# Changing a minibinder against a Haemonchus placei protein

The target is the TPR_REGION domain-containing protein of Haemonchus placei, possibly one domain of it.

Target sequence: MLILEIYIITALLHWADKISPDEIENIFFIGKTYDAMGNYINAKTYLDKVVSMSGNPDCAIECEYVEEAKQILSGPNYS

Starting binder: MNKLSPEERALYELVKSQPGVKVEEVPDDPPTSPAAVARLVVRLLQAGNVDGAMALVAKTFEREEAA

Co-folded model of the target and the binder:
């Protein structure tokens, strides 16, 4: 992956978050994208935010995002 | 009437200059809301389709300037 491509991906994610803030699915996929890029600092920031949104025991699709975020954060890159 | 912000202008110039960006291949559907575009961009990037995400953003900004 080229350094310029990483910069472009980061700029696009930042723009999308600015346009549509606090949507759990966006936050989760932003975090996953940073994780795949190896940007664990930013990935942790977004995945922690996903986990913080886990207040409702009657959750549906959102619980799956929260559980997957927790599983990623339990991995070796976040110890 | 409304023009791109300086940040949006810089992003537009960057993405449209990239090789492989094919704005004409973006479907010419009615404009969607900015939130819907943002959602699609994130999904395209998660799928690894960086060229598609750039084309979508470029097309969206062109529609905004044309309106």
């Amino acid at each position: 992956m080229l350094i310029l491509e990483i910069y472009i991906i980061t700029a696009l994610l930042h723009w999308a978050d600015k346009i549509s803030p606090d949507e759990i699915e966006n936050i989760f996929f932003i975090g996953k994208t940073y994780d795949a890029m190896g940007n664990y600092i930013n990935a942790k920031t977004y995945l922690d935010k996903v986990v913080s949104m886990s207040g409702n025991p009657d959750c549906a699709i959102e619980c799956e995002y929260v559980e997957e975020a927790k599983q990623i954060l339990s991995g070796p890159n976040y110890s | 009437m409304n023009k791109l912000s300086p940040e949006e202008r810089a992003l537009y110039e960057l993405v449209k200059s990239q090789p492989g960006v094919k704005v004409e291949e973006v479907p010419d559907d009615p404009p969607t809301s900015p939130a819907a575009v943002a959602r699609l961009v994130v999904r395209l990037l998660q799928a690894g389709n960086v060229d598609g995400a750039m084309a979508l953003v470029a097309k969206t900004f062109e529609r905004e300037e044309a309106a």

All structures, and whether each change helps or harms binding, are computed predictions that no experiment has checked.

## Glutamine 18 to valine, valine 41 to glycine

How do two smaller side chains compare with the starting binder, our first reference? They are predicted to weaken binding greatly. Binder Gln18 lay against target Ile8, and Val41 grazed target Leu12 and Trp15. The candidate cannot be placed reliably, perhaps because glycine destabilizes helix 2.

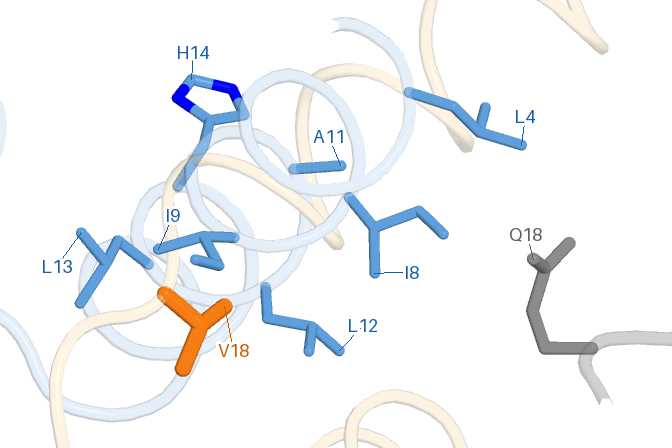
Glutamine 18 to valine, overlaid on the reference pose near target Ile8, with the old side chain gray, the new orange and the target blue. The close-ups each come from a single predicted structure, whose polar contacts are dashed; some don't hold up in repeat predictions, and the text doesn't count them.

## Glutamate 7 to alanine, leucine 14 to lysine

What follows from making helix 1 more positive? Expected affinity falls sharply. Binder Glu7 formed a salt bridge with target Lys18, while Leu14 covered target Tyr7 and Ile8. No dependable pose emerges; losing an ion pair and putting charge against a nonpolar patch could both contribute.

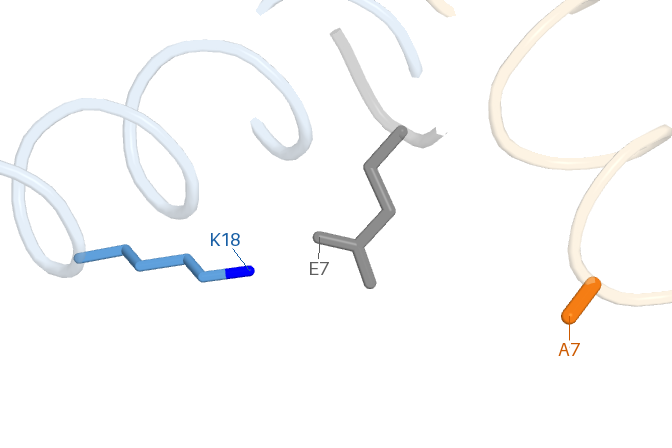
Glutamate 7 to alanine, overlaid on the reference pose beside target Lys18.

## Glutamate 7 to tryptophan, glutamine 18 to methionine, arginine 39 to asparagine, valine 57 to phenylalanine

How does a less charged, more aromatic candidate fare? It is far inferior by the score, and its placement is uncertain. The changes remove the salt-bridge partners of target Lys18 and Glu23 and alter a contact with target Ile8. Phenylalanine may also crowd target Leu12 and Trp15, where valine fitted.

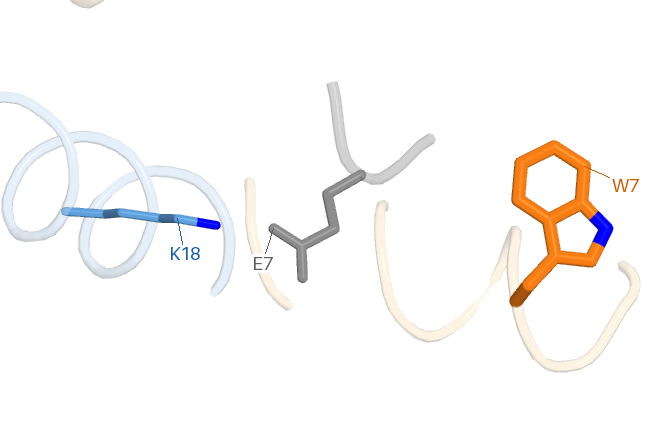
Glutamate 7 to tryptophan, superimposed on the reference pose near target Lys18.

## Lysine 22 to arginine, alanine 35 to lysine, alanine 38 to asparagine, valine 50 to leucine

What do these larger side chains do? They are predicted to strengthen binding, and the candidate becomes the reference.

In binder helix 2, Ala38 simply rested on target Ala16 and Ile19. Asn38, whose amide can donate and accept hydrogen bonds, bonds to target Asn26 and the backbone of Ala16 and Ser20. Binder Lys35 skims target Ser20 and Glu23, Leu50 keeps valine's contacts with target Glu5 and Ile9, and loop residue Arg22 has no steady partner.

Elsewhere, binder Glu8 gains a hydrogen bond to target Trp15, and binder Pro34 and Val37 settle on target Ile19, although binder Arg39 loses its salt bridge. Asn38 plausibly drives the gain, but this candidate does not isolate it.

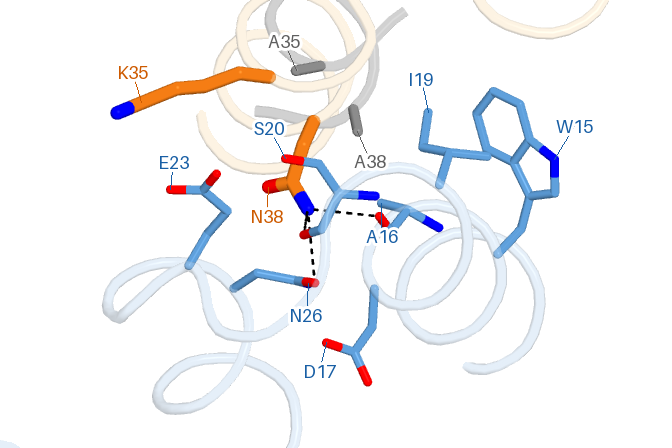
Alanine 38 to asparagine and alanine 35 to lysine, with target Ala16, Ser20, Glu23 and Asn26.

## Asparagine 2 to proline, proline 34 to serine, asparagine 38 to alanine, asparagine 49 to aspartate

Where do these loop and helix 2 changes lead? They are expected to reduce affinity. Binder Ala38 cannot make asparagine's hydrogen bonds, and Ser34 only brushes target Ile19, which proline covered. Binder Arg39 regains its salt bridge, apparently without compensating. Neither loop position engages the target.

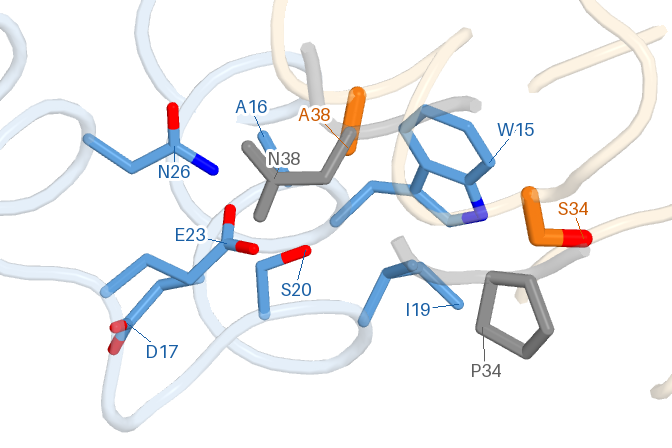
Asparagine 38 to alanine and proline 34 to serine, with target Ala16, Ile19 and Asn26.

## Lysine 35 to tyrosine, glutamine 46 to tyrosine

Does helix 2 suit a pair of tyrosines? The prediction is much weaker binding. Binder Tyr35 leans on target Glu23, and Tyr46 meets target Phe29 as glutamine did. However, binder Asn38 loses its bonds to the target backbone and Val37 leaves target Ile19, suggesting that the rings disturb the helix's fit.

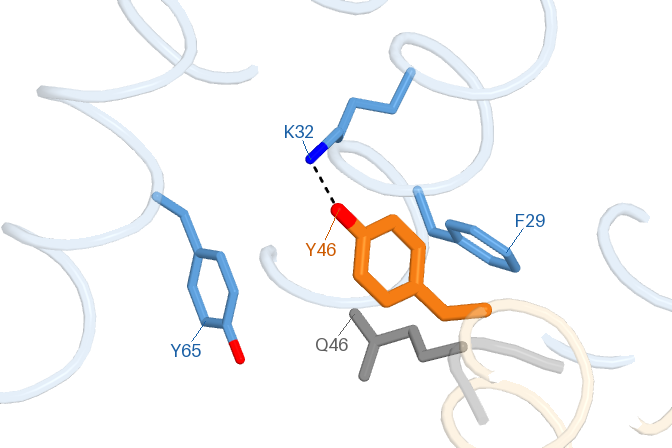
Glutamine 46 to tyrosine, with target Phe29, Lys32 and Tyr65.

## Glutamate 8 to phenylalanine, lysine 35 to asparagine, asparagine 38 to histidine, methionine 54 to valine

What happens when all three helices change? The candidate scores as far inferior, with no trustworthy pose. Phenylalanine cannot keep glutamate's hydrogen bond to target Trp15, histidine may not reproduce asparagine's bonding geometry, and valine may fall short of target Ile8.

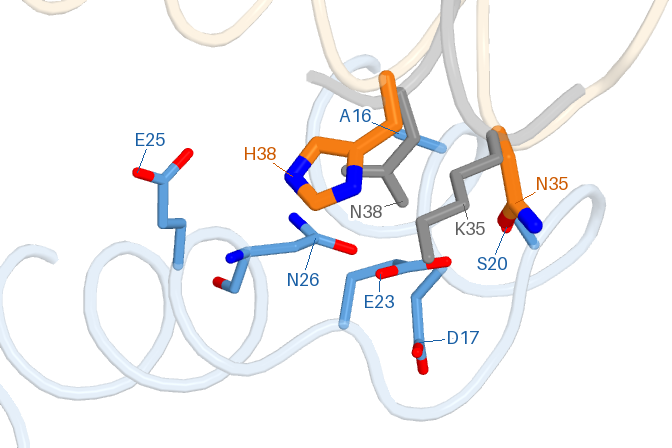
Asparagine 38 to histidine and lysine 35 to asparagine, overlaid on the reference pose near target Ser20, Glu23 and Asn26.

## Glutamate 8 to leucine, proline 34 to valine, valine 37 to alanine, arginine 39 to histidine

How does this set, mostly in helix 2, compare? A large loss of affinity is expected. Without a reliable pose, only the old contacts offer clues: binder Glu8 and Val37 engaged target Trp15, and binder Pro34 and Val37 covered target Ile19. Leucine lacks the hydrogen-bonding group, and alanine offers less surface.

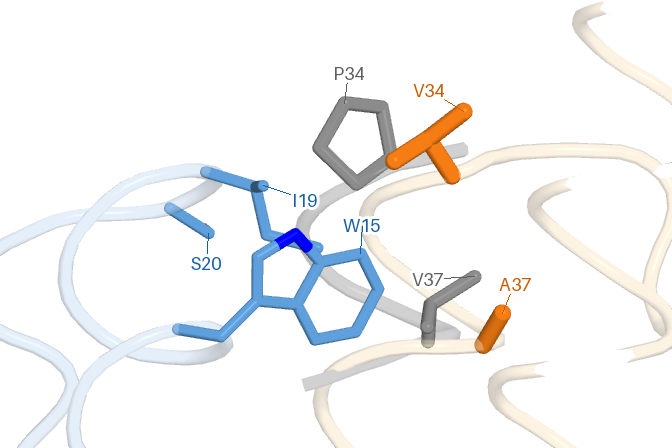
Proline 34 to valine and valine 37 to alanine, overlaid on the reference pose near target Trp15 and Ile19.

## Leucine 50 to lysine, phenylalanine 61 to methionine

What if helix 3 gains a charge and loses a ring? Predicted binding is about the same, so the reference stays. Binder Lys50 gives up target Ile9 but forms a salt bridge with target Glu5, possibly an even trade. Binder Met61 still lies against target Trp15.

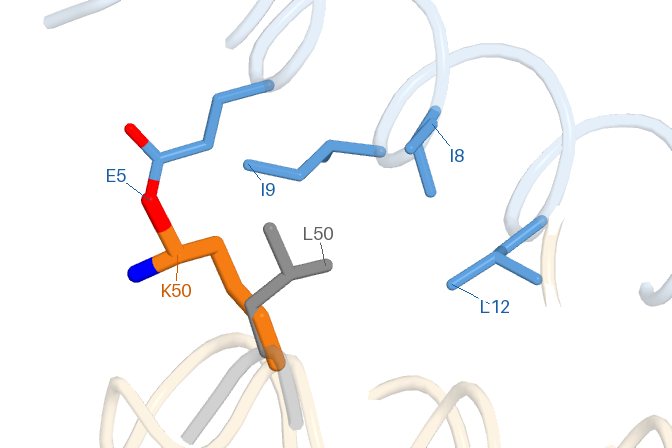
Leucine 50 to lysine, with target Glu5 and Ile9.

## Valine 15 to lysine, lysine 35 to arginine, leucine 50 to methionine, phenylalanine 61 to tryptophan

Do longer side chains help here? They are predicted to weaken binding markedly. Binder Lys15 and Arg35 form salt bridges with target Glu5 and Glu23 respectively, but the binder shifts. Its Met50 trades target Ile9 for Ile8, its Trp61 and Glu8 lose their holds on target Trp15, and its Glu7 parts from target Lys18. New ion pairs seem not to repay that disruption.

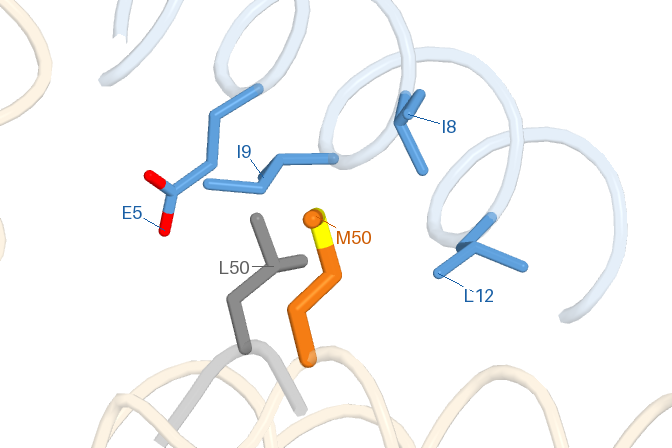
Leucine 50 to methionine, with target Glu5, Ile8 and Ile9.

## Proline 34 to phenylalanine, threonine 60 to asparagine

What comes of a ring in helix 2 and an amide in helix 3? Expected affinity drops steeply, and the pose is unresolved. Binder Pro34 sat on target Ile19, while Thr60 lightly touched target Trp15. Phenylalanine may be too bulky, though either change could be responsible.

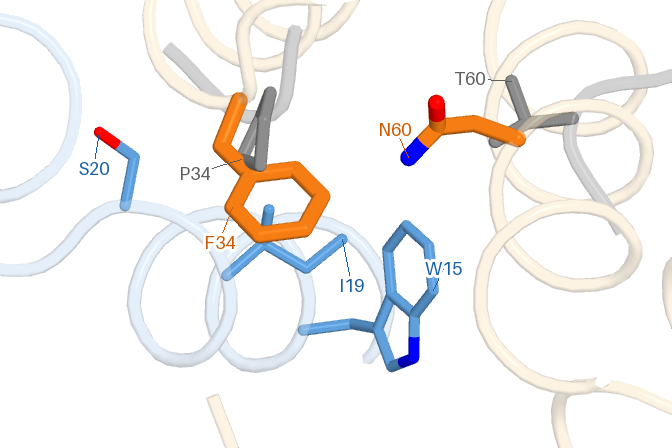
Proline 34 to phenylalanine and threonine 60 to asparagine, with target Trp15 and Ile19.

## Glutamate 8 to proline, proline 34 to isoleucine, arginine 43 to lysine, leucine 50 to isoleucine

How does a candidate that gains one proline and loses another perform? By the score it is greatly inferior, with no clear placement. Proline removes the hydrogen bond to target Trp15 and may distort helix 1. The other changes could disturb packing on target Ile19 and Ile9, or binder Arg43's salt bridge with target Glu25.

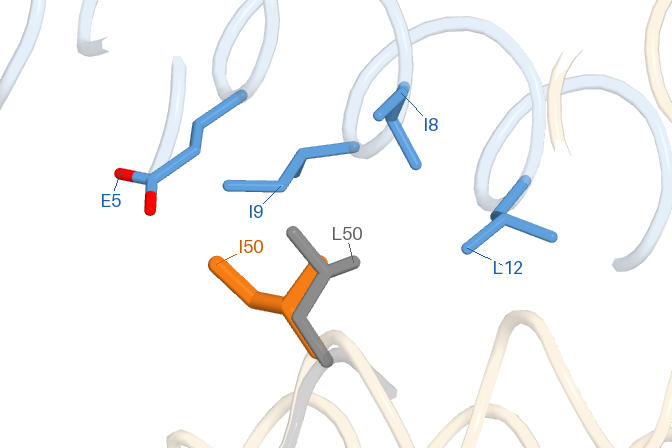
Leucine 50 to isoleucine, with target Glu5 and Ile9.

## Valine 15 to alanine, arginine 43 to aspartate, methionine 54 to tryptophan, phenylalanine 61 to tyrosine

What does a charge reversal do alongside these size changes? Much weaker binding is predicted, and no pose is convincing. Binder Asp43 could repel target Glu25, arginine's former partner, while tryptophan may not fit where flexible Met54 met target Ile8.

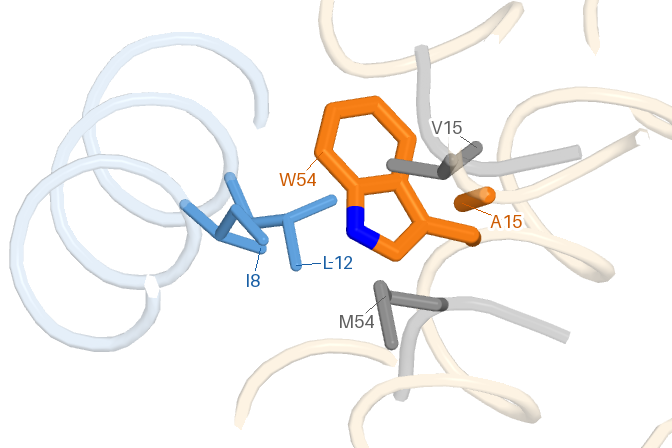
Methionine 54 to tryptophan and valine 15 to alanine, with target Ile8 and Leu12.

## Proline 30 to alanine, glutamate 64 to arginine

Do changes in a loop and late in helix 3 matter? They are expected to enhance affinity, and both enter the reference. Neither old residue had a steady target contact. Binder Ala30 still has none, Arg64 just reaches target Trp15, and binder Glu8 now also rests against that ring. These small differences do not clearly explain the gain.

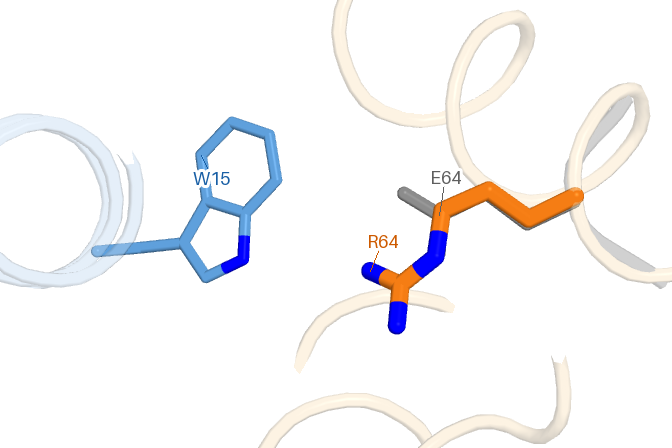
Glutamate 64 to arginine, with target Trp15.

## Threonine 32 to histidine, leucine 45 to alanine

What results from a loop change plus a shorter side chain in helix 2? Predicted binding weakens greatly. Binder Leu45 spanned target Ile9, Leu12, Leu13 and Phe29; alanine reaches only Phe29, probably leaving a hydrophobic gap. Binder Asn38 also loses its bond to target Ser20. Binder position 32 has no steady contact either way, making position 45 the likelier cause.

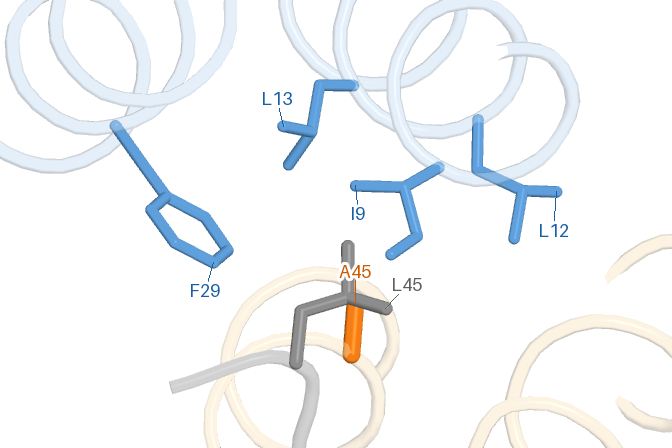
Leucine 45 to alanine, with target Ile9, Leu12, Leu13 and Phe29.

## Aspartate 28 to glutamate, phenylalanine 61 to leucine

How do changes that preserve charge and hydrophobic character compare? The score is essentially level, and the reference stands. Binder loop position 28 remains off the interface, while Leu61 takes over the contact with target Trp15, which apparently needs no aromatic partner here.

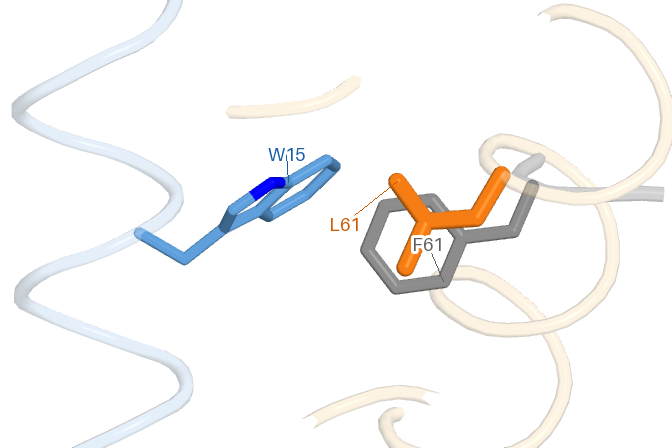
Phenylalanine 61 to leucine, with target Trp15.

## Asparagine 38 to alanine, phenylalanine 61 to leucine

What if that leucine comes with alanine in helix 2? The pair is expected to reduce affinity. Binder Leu61 still meets target Trp15, but Ala38 replaces the hydrogen-bond network with simple packing on target Ala16 and Ile19. Since leucine was tolerated in the previous candidate, losing Asn38 is the probable cause.

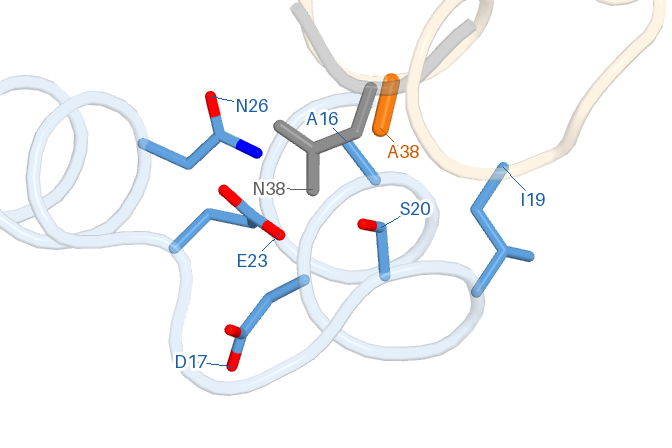
Asparagine 38 to alanine, with target Ala16, Ile19, Ser20 and Asn26.

## The final design and what the target wants

The best design, far superior to the start by the score, carries lysine 22 to arginine, proline 30 to alanine, alanine 35 to lysine, alanine 38 to asparagine, valine 50 to leucine and glutamate 64 to arginine. Its interface is modelled with confidence.

Final sequence: MNKLSPEERALYELVKSQPGVRVEEVPDDAPTSPKAVNRLVVRLLQAGNLDGAMALVAKTFERREAA

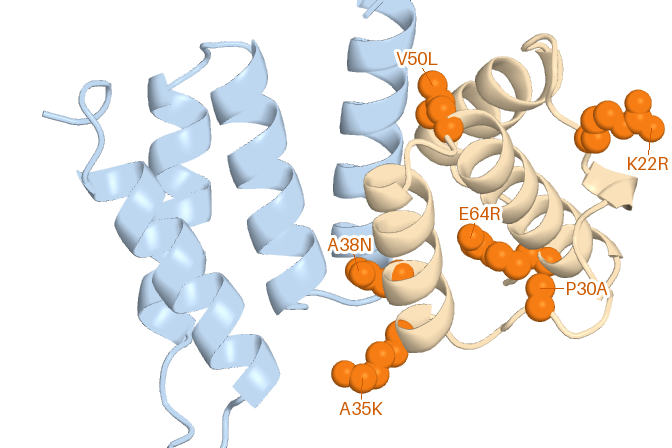
The final complex, with the target pale blue, the binder pale orange and side chains that differ from the start as orange spheres.

The predictions favor a closely fitted nonpolar center: binder Leu45 against target Ile9, Leu12, Leu13 and Phe29; binder Leu14 and Met54 against target Ile8; binder Leu11, Val37 and Val57 around target Trp15; and binder Pro34 on target Ile19. Binder position 61 appears to accept phenylalanine, leucine or methionine, and position 50 leucine or lysine.

Around that center, they favor binder Asn38 bonding to the target's backbone and Asn26, binder Glu8 bonding to target Trp15, and complementary charges, with binder Glu7, Lys35 and Arg43 facing target Lys18, Glu23 and Glu25 respectively.

They disfavor alanine at binder positions 38 and 45 and, less certainly because the changes came in groups, added aromatic bulk at the interface, charge at position 14, an acid at position 43, and new glycine or proline within helices.